Interviewer: What surface does the binder cover on this DUF7241 domain-containing protein?

Designer: A patch made mostly of loops, where charged side chains lie alongside aromatic and aliphatic ones. All structures and binding effects here are computed from modelled interfaces, not measured.

Interviewer: The target sequence is: MSDADTARRNGWTVGTRLASDEGRGETIIEITAIGEEHVLAKTISHAGRPAPYGESLWTFVCRDWREVPR

The starting antibody Fv is: VH: EVQLVQSGAEVKKPGASVKVSCKASGYTFTKYGISWVRQAPGQRLEWMGYILIRLNYIKYNEKFTGRVTITRDTSASTAYMELSSLRSEDTAVYYCARVIYMTGDGRGTIMDYWGQGTLVTVSS VL: DIQMTQSPSSLSASVGDRVTITCRASQDISPFLNWYQQKPGKAPKLLLYYADYLDSGVPSRFSGSGSGTDYTLTISSLQPEDFATYFCQQSNSYTKTFGGGTKVEIK

Backbone model:
């Protein structure tokens, strides 16, 4: 199942914000594009600091992601 | 506490192979990656590759493609790196390190916890 | 591969001095620049990541700055335990590359 399929199955769309913590504080991303197989997202914040980093491909497979309010 | 414990030092002859183990504890092994990095005496660190444990997805540094094989055993919480066709310039300390922030394009990954290192000496 | 040029290769400083180490990338890597400390006979230890995020448990005298191709690690007041080699590492691509290191010696 692709990352784009994961987003569609969860009802995540462009503008959806997702959070995960990989052991260095919470990272919040915002989906910017959903293609046939891939998802692009930008980083909004990390560890409570604004982190408006550019778009990257994201994979959801290795972590527990949850939707968060804008 | 996160720990990565590597197998002991090895002495090898040219042409042989070496397999270094890296046993993880203190975290959910399958949720992270493991990176392999070596450091020859007096030289900079050199990245060899990483594995995303749950996916069994592996990326190699092209410099080592054809000689390095990275594997894992999830039931033993252990990753392995095997380097074949050894030569004297492969003498180095080999480290494993836990990888976080794994994206699909590999950008932004960080090696946050490191094993103690394994000295591999290749001598004729 | 992205080339990482680090300077100086070594320096000597006194306890209490401000120390500055620079790292230059062959292309824009912003903000994916990590700093490590390595003491003789020991594994590297993560100090900073993404240019200026201080890792947990790292003393506040360590700080990072920079963007694009040019990055700086600063130790505001050098302590005896800061004897080590420091090196940068870029993570802008999946192929990770490291700087050559800066050996910090205390006078």
């Amino acid at each position: 199942m692709s990352d784009a399929d994961t987003a569609r199955r969860n009802g995540w769309t462009v503008g959806t914000r997702l959070a995960s913590d990989e052991g260095r504080g919470e990272t919040i991303i915002e989906i910017t594009a959903i293609g046939e197989e891939h998802v692009l997202a930008k980083t909004i914040s990390h560890a409570g600091r604004p982190a408006p980093y550019g778009e990257s491909l994201w994979t959801f497979v290795c972590r527990d992601w949850r939707e968060v309010p804008r | 506490e996160v720990q990565l414990v590597q197998s002991g030092a090895e002495v090898k002859k040219p042409g042989a192979s070496v397999k270094v183990s890296c046993k993880a504890s203190g975290y959910t092994f399958t949720k992270y990656g493991i990176s392999w990095v070596r450091q020859a005496p007096g030289q900079r660190l050199e990245w060899m590759g990483y594995i995303l444990i749950r996916l069994n997805y592996i990326k190699y540094n092209e410099k080592f493609t054809g000689r390095v094989t990275i594997t894992r055993d999830t039931s033993a919480s252990t990753a392995y790196m095997e380097l074949s066709s050894l030569r004297s310039e492969d003498t180095a300390v080999y480290y494993c390190a836990r990888v976080i922030y794994m994206t699909g394009d590999g950008r932004g990954t960080i090696m946050d916890y490191w094993g103690q290192g394994t000295l591999v000496t290749v001598s004729s | 591969d992205i080339q990482m040029t680090q300077s100086p290769s070594s320096l000597s400083a006194s306890v209490g001095d401000r120390v500055t180490i620079t790292c230059r990338a062959s292309q824009d890597i912003s903000p994916f620049l990590n700093w490590y400390q390595q003491k003789p006979g020991k594994a590297p230890k993560l100090l900073l990541y993404y240019a200026d995020y201080l890792d947990s448990g790292v003393p506040s005298r360590f700080s990072g700055s920079g963007s694009g191709t040019d990055y700086t690690l600063t130790i505001s007041s050098l302590q005896p335990e800061d004897f080590a080699t420091y090196f940068c590492q870029q993570s802008n691509s999946y192929t990770k590359t490291f700087g050559g290191g800066t050996k910090v010696e205390i006078k």

How do we tell the residues apart?

Designer: Binder residues carry HC for the heavy chain or LC for the light chain, and unprefixed residues are the target's. Numbering is sequential along each chain, not by an antibody scheme.

Interviewer: What does LC Y49R do?

Designer: It is predicted to weaken binding. This framework tyrosine rests against target H46 and hydrogen bonds to it. With arginine the complex has no reliable placement, so the new contacts are unknown. The tyrosine stays.

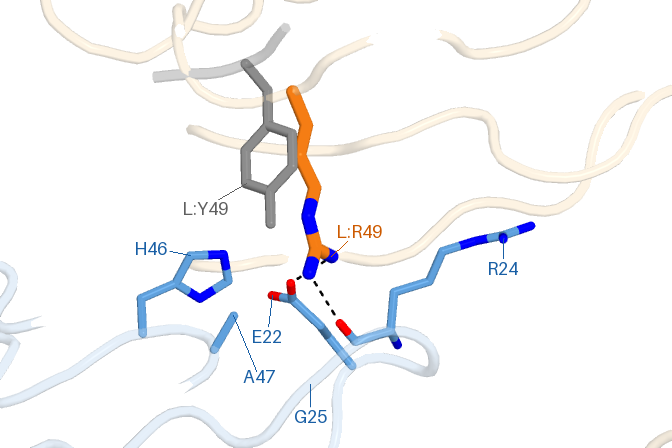
LC Y49R near target R24, H46 and A47, with the old side chain gray, the new one orange and target residues blue. Only one of the repeated predictions is pictured each time, with dashes for its possible hydrogen bonds; the text follows the consensus of the predictions, so the two can differ.

Interviewer: And HC L55V, in CDR-H2?

Designer: That replacement is predicted to be neutral. Leucine and valine both lie against target V61, so either hydrophobic side chain seems to serve. The starting sequence remains the best design so far.

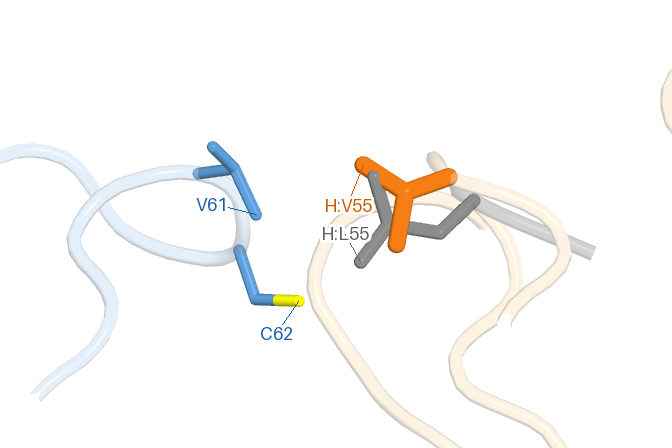
HC L55V beside target V61 and C62.

Interviewer: How does LC Y49T fare?

Designer: The design is predicted to bind more weakly and is dropped. Its pose is uncertain. Threonine keeps a hydroxyl, but is probably too short to reproduce the tyrosine's packing and hydrogen bond with H46.

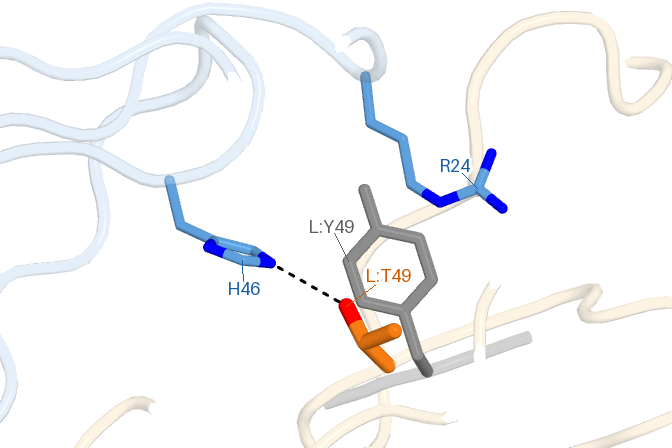
LC Y49T with target R24 and H46.

Interviewer: What about HC K31R, in CDR-H1?

Designer: It is predicted to bind more tightly and becomes the best design so far. Lysine forms a salt bridge with target D64. Arginine instead hydrogen bonds to the backbone of C62, while its own backbone bonds to R63. These bonds may outweigh having R63's positive charge nearby. Elsewhere, HC M102 gains packing against E22, T27 and W58, and LC D55 loses its packing against R24.

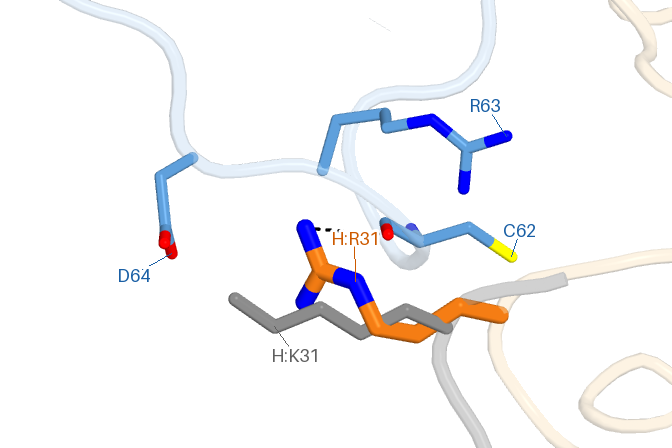
HC K31R with target C62, R63 and D64.

Interviewer: On that background, what happens with LC Y53V?

Designer: Binding is predicted to be much weaker, so it is rejected. This CDR-L2 tyrosine lies across target H46, A47 and R49 and hydrogen bonds to the H46 backbone. The variant gives no trustworthy pose, but valine has neither the broad ring nor the hydroxyl, which plausibly explains the loss.

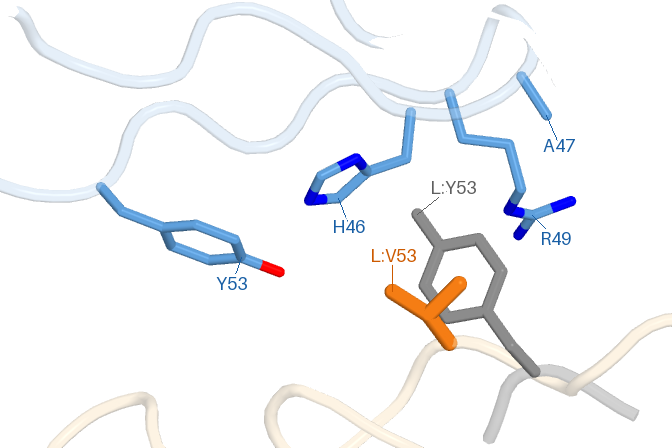
LC Y53V with target H46, A47, R49 and Y53.

Interviewer: What comes of HC R31I?

Designer: It is predicted to be deleterious, and arginine stays. Isoleucine only grazes C62 and R63, where arginine hydrogen bonds to both. HC R54 picks up a bond to the V61 backbone, apparently too little to compensate.

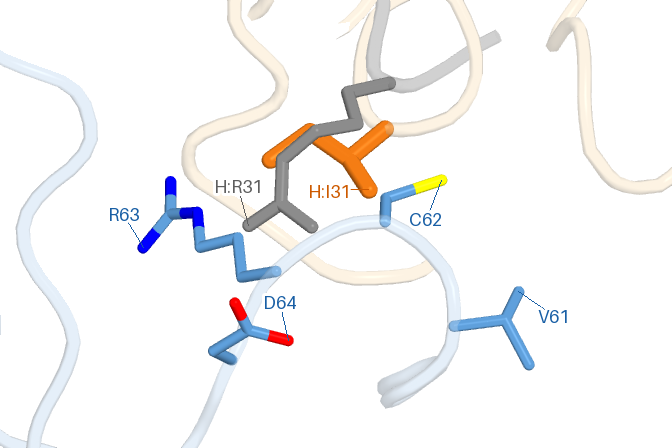
HC R31I near target V61, C62, R63 and D64.

Interviewer: And LC D55R, in CDR-L2?

Designer: This design is predicted to bind far more weakly and is discarded. The aspartate forms a salt bridge with target R24. The variant cannot be placed with confidence, but reversing the charge likely turns attraction into repulsion.

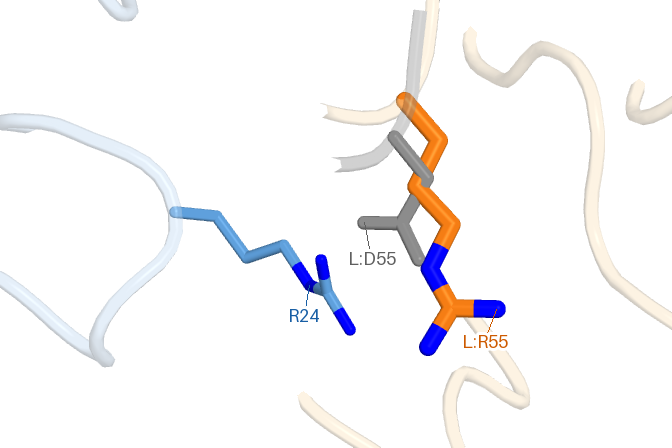
LC D55R beside target R24.

Interviewer: What does HC Y101P do in CDR-H3?

Designer: Weaker binding is predicted, so it is not kept. In the best design so far, the tyrosine contacts T59 and C62. Proline keeps C62, loses T59 and makes a backbone hydrogen bond to R63. Meanwhile HC R31 trades its bonds to C62 and R63 for a salt bridge with D64, and HC R54 and LC Y50 gain contacts. Proline's rigid backbone may be shifting the interface unfavorably.

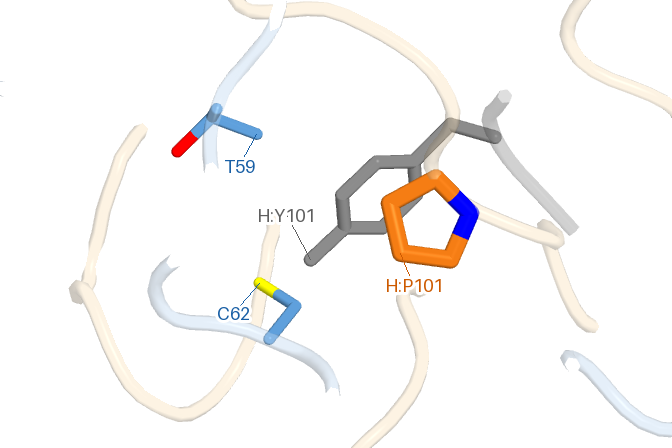
HC Y101P with target T59 and C62.

Interviewer: How about LC D52R?

Designer: It is predicted to be strongly deleterious, and the aspartate stays. That CDR-L2 residue pairs with target R49 in a salt bridge. No dependable pose emerges for the variant, though an arginine facing another arginine would presumably be repelled.

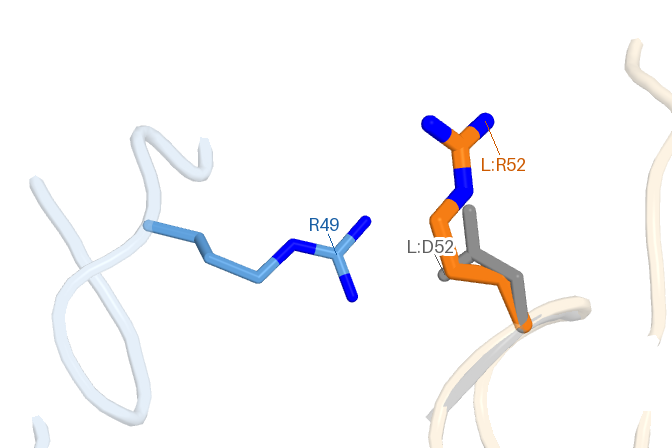
LC D52R, laid onto the earlier design's pose, beside target R49.

Interviewer: What happens with HC G104F?

Designer: Tighter binding is predicted, making this the best design so far. The CDR-H3 glycine has a backbone-to-backbone hydrogen bond with target L57. Phenylalanine keeps it and lays its ring against H38, L57 and T59, probably burying surface that glycine leaves open. Nearby, HC Y101 gains packing and a backbone bond with E22, and HC Y32 meets R63, while HC M102 loses its packing on E22, T27 and W58.

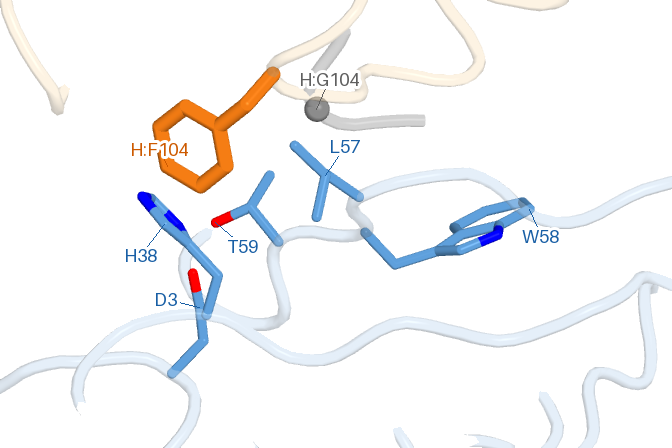
HC G104F with target H38, L57, W58 and T59.

Interviewer: With that in place, what about HC R31L?

Designer: The design is predicted to bind more weakly and is set aside. Leucine retains packing on C62 and the backbone bond to R63, and HC R54 gains a bond to V61. But leucine's side chain cannot hydrogen bond to the C62 backbone. Neither lysine nor isoleucine makes that bond in the models, which suggests it is arginine's advantage.

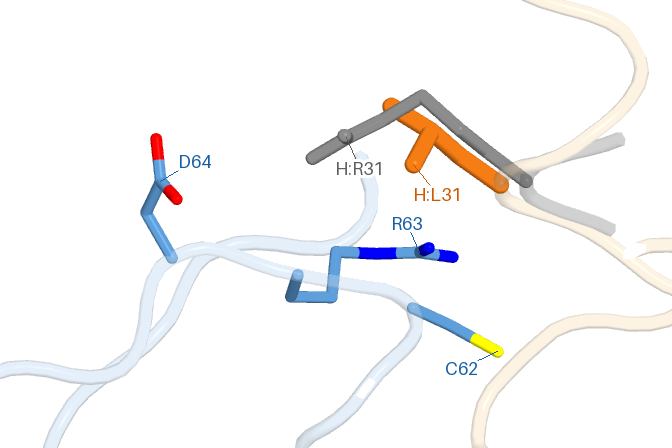
HC R31L with target C62, R63 and D64.

Interviewer: And LC Y53A?

Designer: It is predicted to bind much more weakly, so tyrosine remains. Alanine only brushes R49, losing the packing on H46 and the bond to its backbone. LC Y49 also loses contact with R24. Together with the valine result, this suggests a small side chain cannot cover this patch.

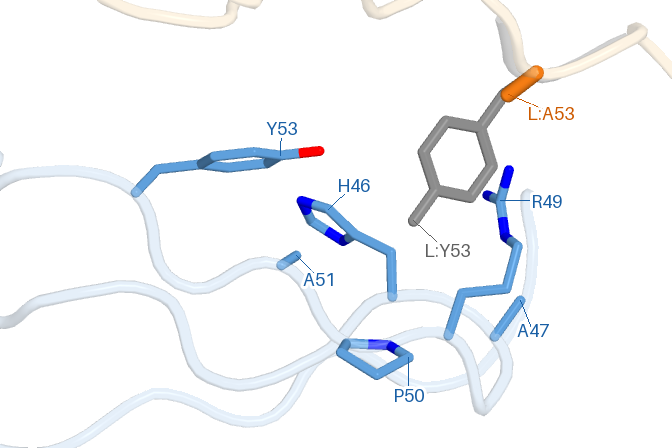
LC Y53A near target H46, A47, R49 and Y53.

Interviewer: How does LC Y49L fare?

Designer: This replacement is predicted to be strongly deleterious and is rejected. Tyrosine here touches R24 and H46 and hydrogen bonds to H46, whereas leucine makes no lasting target contact. Despite some new HC contacts, HC F104 loses its packing on L57, as does LC F32 on target Y53. Arginine, threonine and leucine all fall short, so the site seems to favor ring and hydroxyl together.

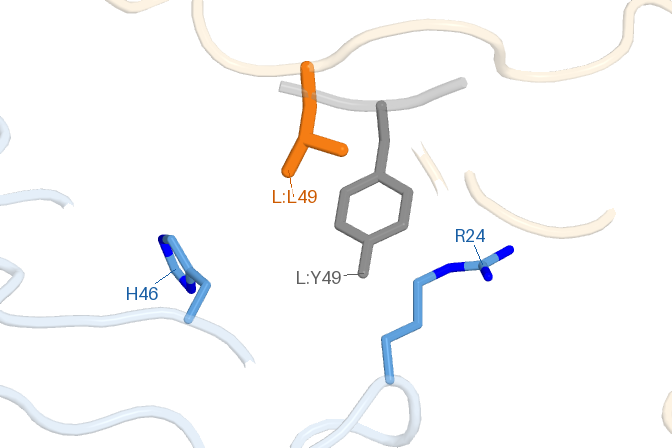
LC Y49L with target R24 and H46.

Interviewer: What does HC Y101V do?

Designer: It is predicted to be beneficial and is carried forward. Valine gives up the tyrosine's packing on E22, R24 and H46, keeps the backbone hydrogen bond to E22 and settles against W58. HC M102 also gains a backbone-to-backbone bond with T59. A compact side chain may seat the loop better, provided the backbone keeps the amide hydrogen and freedom that proline removes.

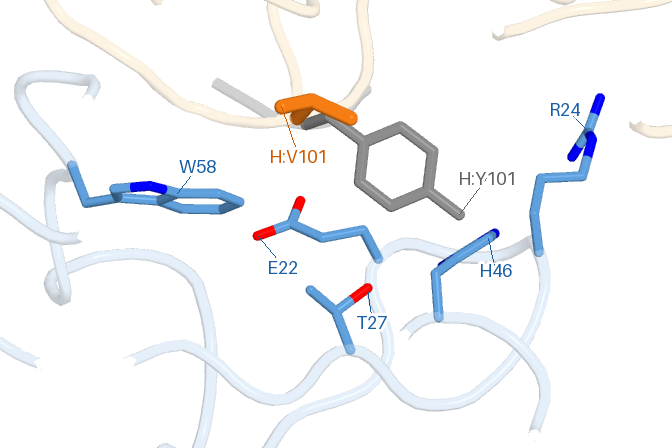
HC Y101V with target E22, R24, H46 and W58.

Interviewer: What about HC D112G?

Designer: Binding is predicted to weaken, so the aspartate stays. It sits in CDR-H3, packed against R24 and salt bridged to it, while glycine hardly reaches that residue. HC V101 also loses its E22 and W58 contacts, though neighbors pick up packing there. The missing charge pair is the likely cost, perhaps along with a looser loop.

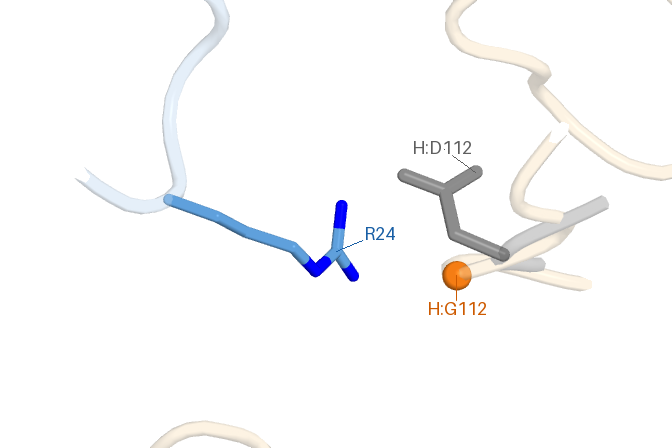
HC D112G beside target R24.

Interviewer: And HC I110L?

Designer: The predicted effect is neutral, and the replacement is not adopted. Neither side chain at this CDR-H3 position keeps steady contact with the target, which fits the lack of change.

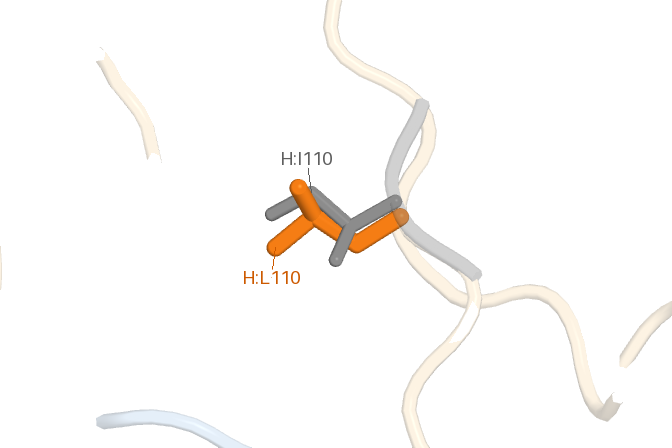
HC I110L, with no target residue close enough to be drawn.

Interviewer: Which design is best overall?

Designer: HC K31R + HC Y101V + HC G104F. It is predicted to bind far more tightly than the start, with a confidently modelled interface. Its sequence is: VH: EVQLVQSGAEVKKPGASVKVSCKASGYTFTRYGISWVRQAPGQRLEWMGYILIRLNYIKYNEKFTGRVTITRDTSASTAYMELSSLRSEDTAVYYCARVIVMTFDGRGTIMDYWGQGTLVTVSS VL: DIQMTQSPSSLSASVGDRVTITCRASQDISPFLNWYQQKPGKAPKLLLYYADYLDSGVPSRFSGSGSGTDYTLTISSLQPEDFATYFCQQSNSYTKTFGGGTKVEIK

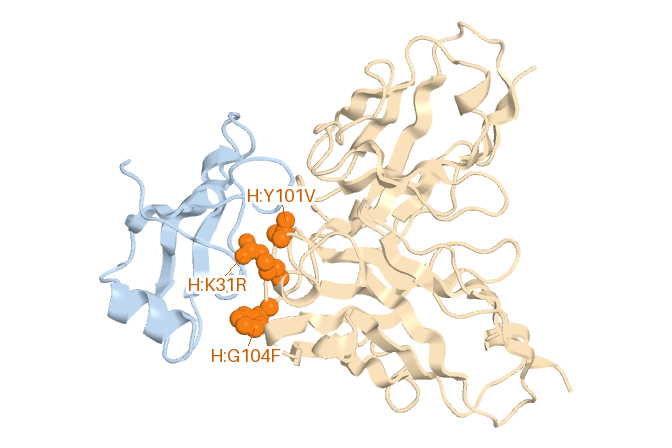
The whole final complex, target pale blue and binder pale orange, with HC K31R + HC Y101V + HC G104F as orange spheres.

Interviewer: So what does this target want from a binder?

Designer: The predictions favor acidic partners for two target arginines: LC D55 and HC D112 for R24, and LC D52 for R49. Around H46, they favor tyrosines at LC 49 and LC 53, which both pack and hydrogen bond.

Along the target loop from L57 to R63, they favor hydrogen bonds to the backbone combined with hydrophobic packing. That means arginine at HC 31 reaching C62, a compact valine at HC 101 against W58, and phenylalanine at HC 104 over H38, L57 and T59. HC 55 and HC 110 each tolerate a conservative aliphatic replacement.

They disfavor arginine at LC 52 or LC 55, giving up either LC tyrosine, isoleucine or leucine at HC 31, proline at HC 101 and glycine at HC 112.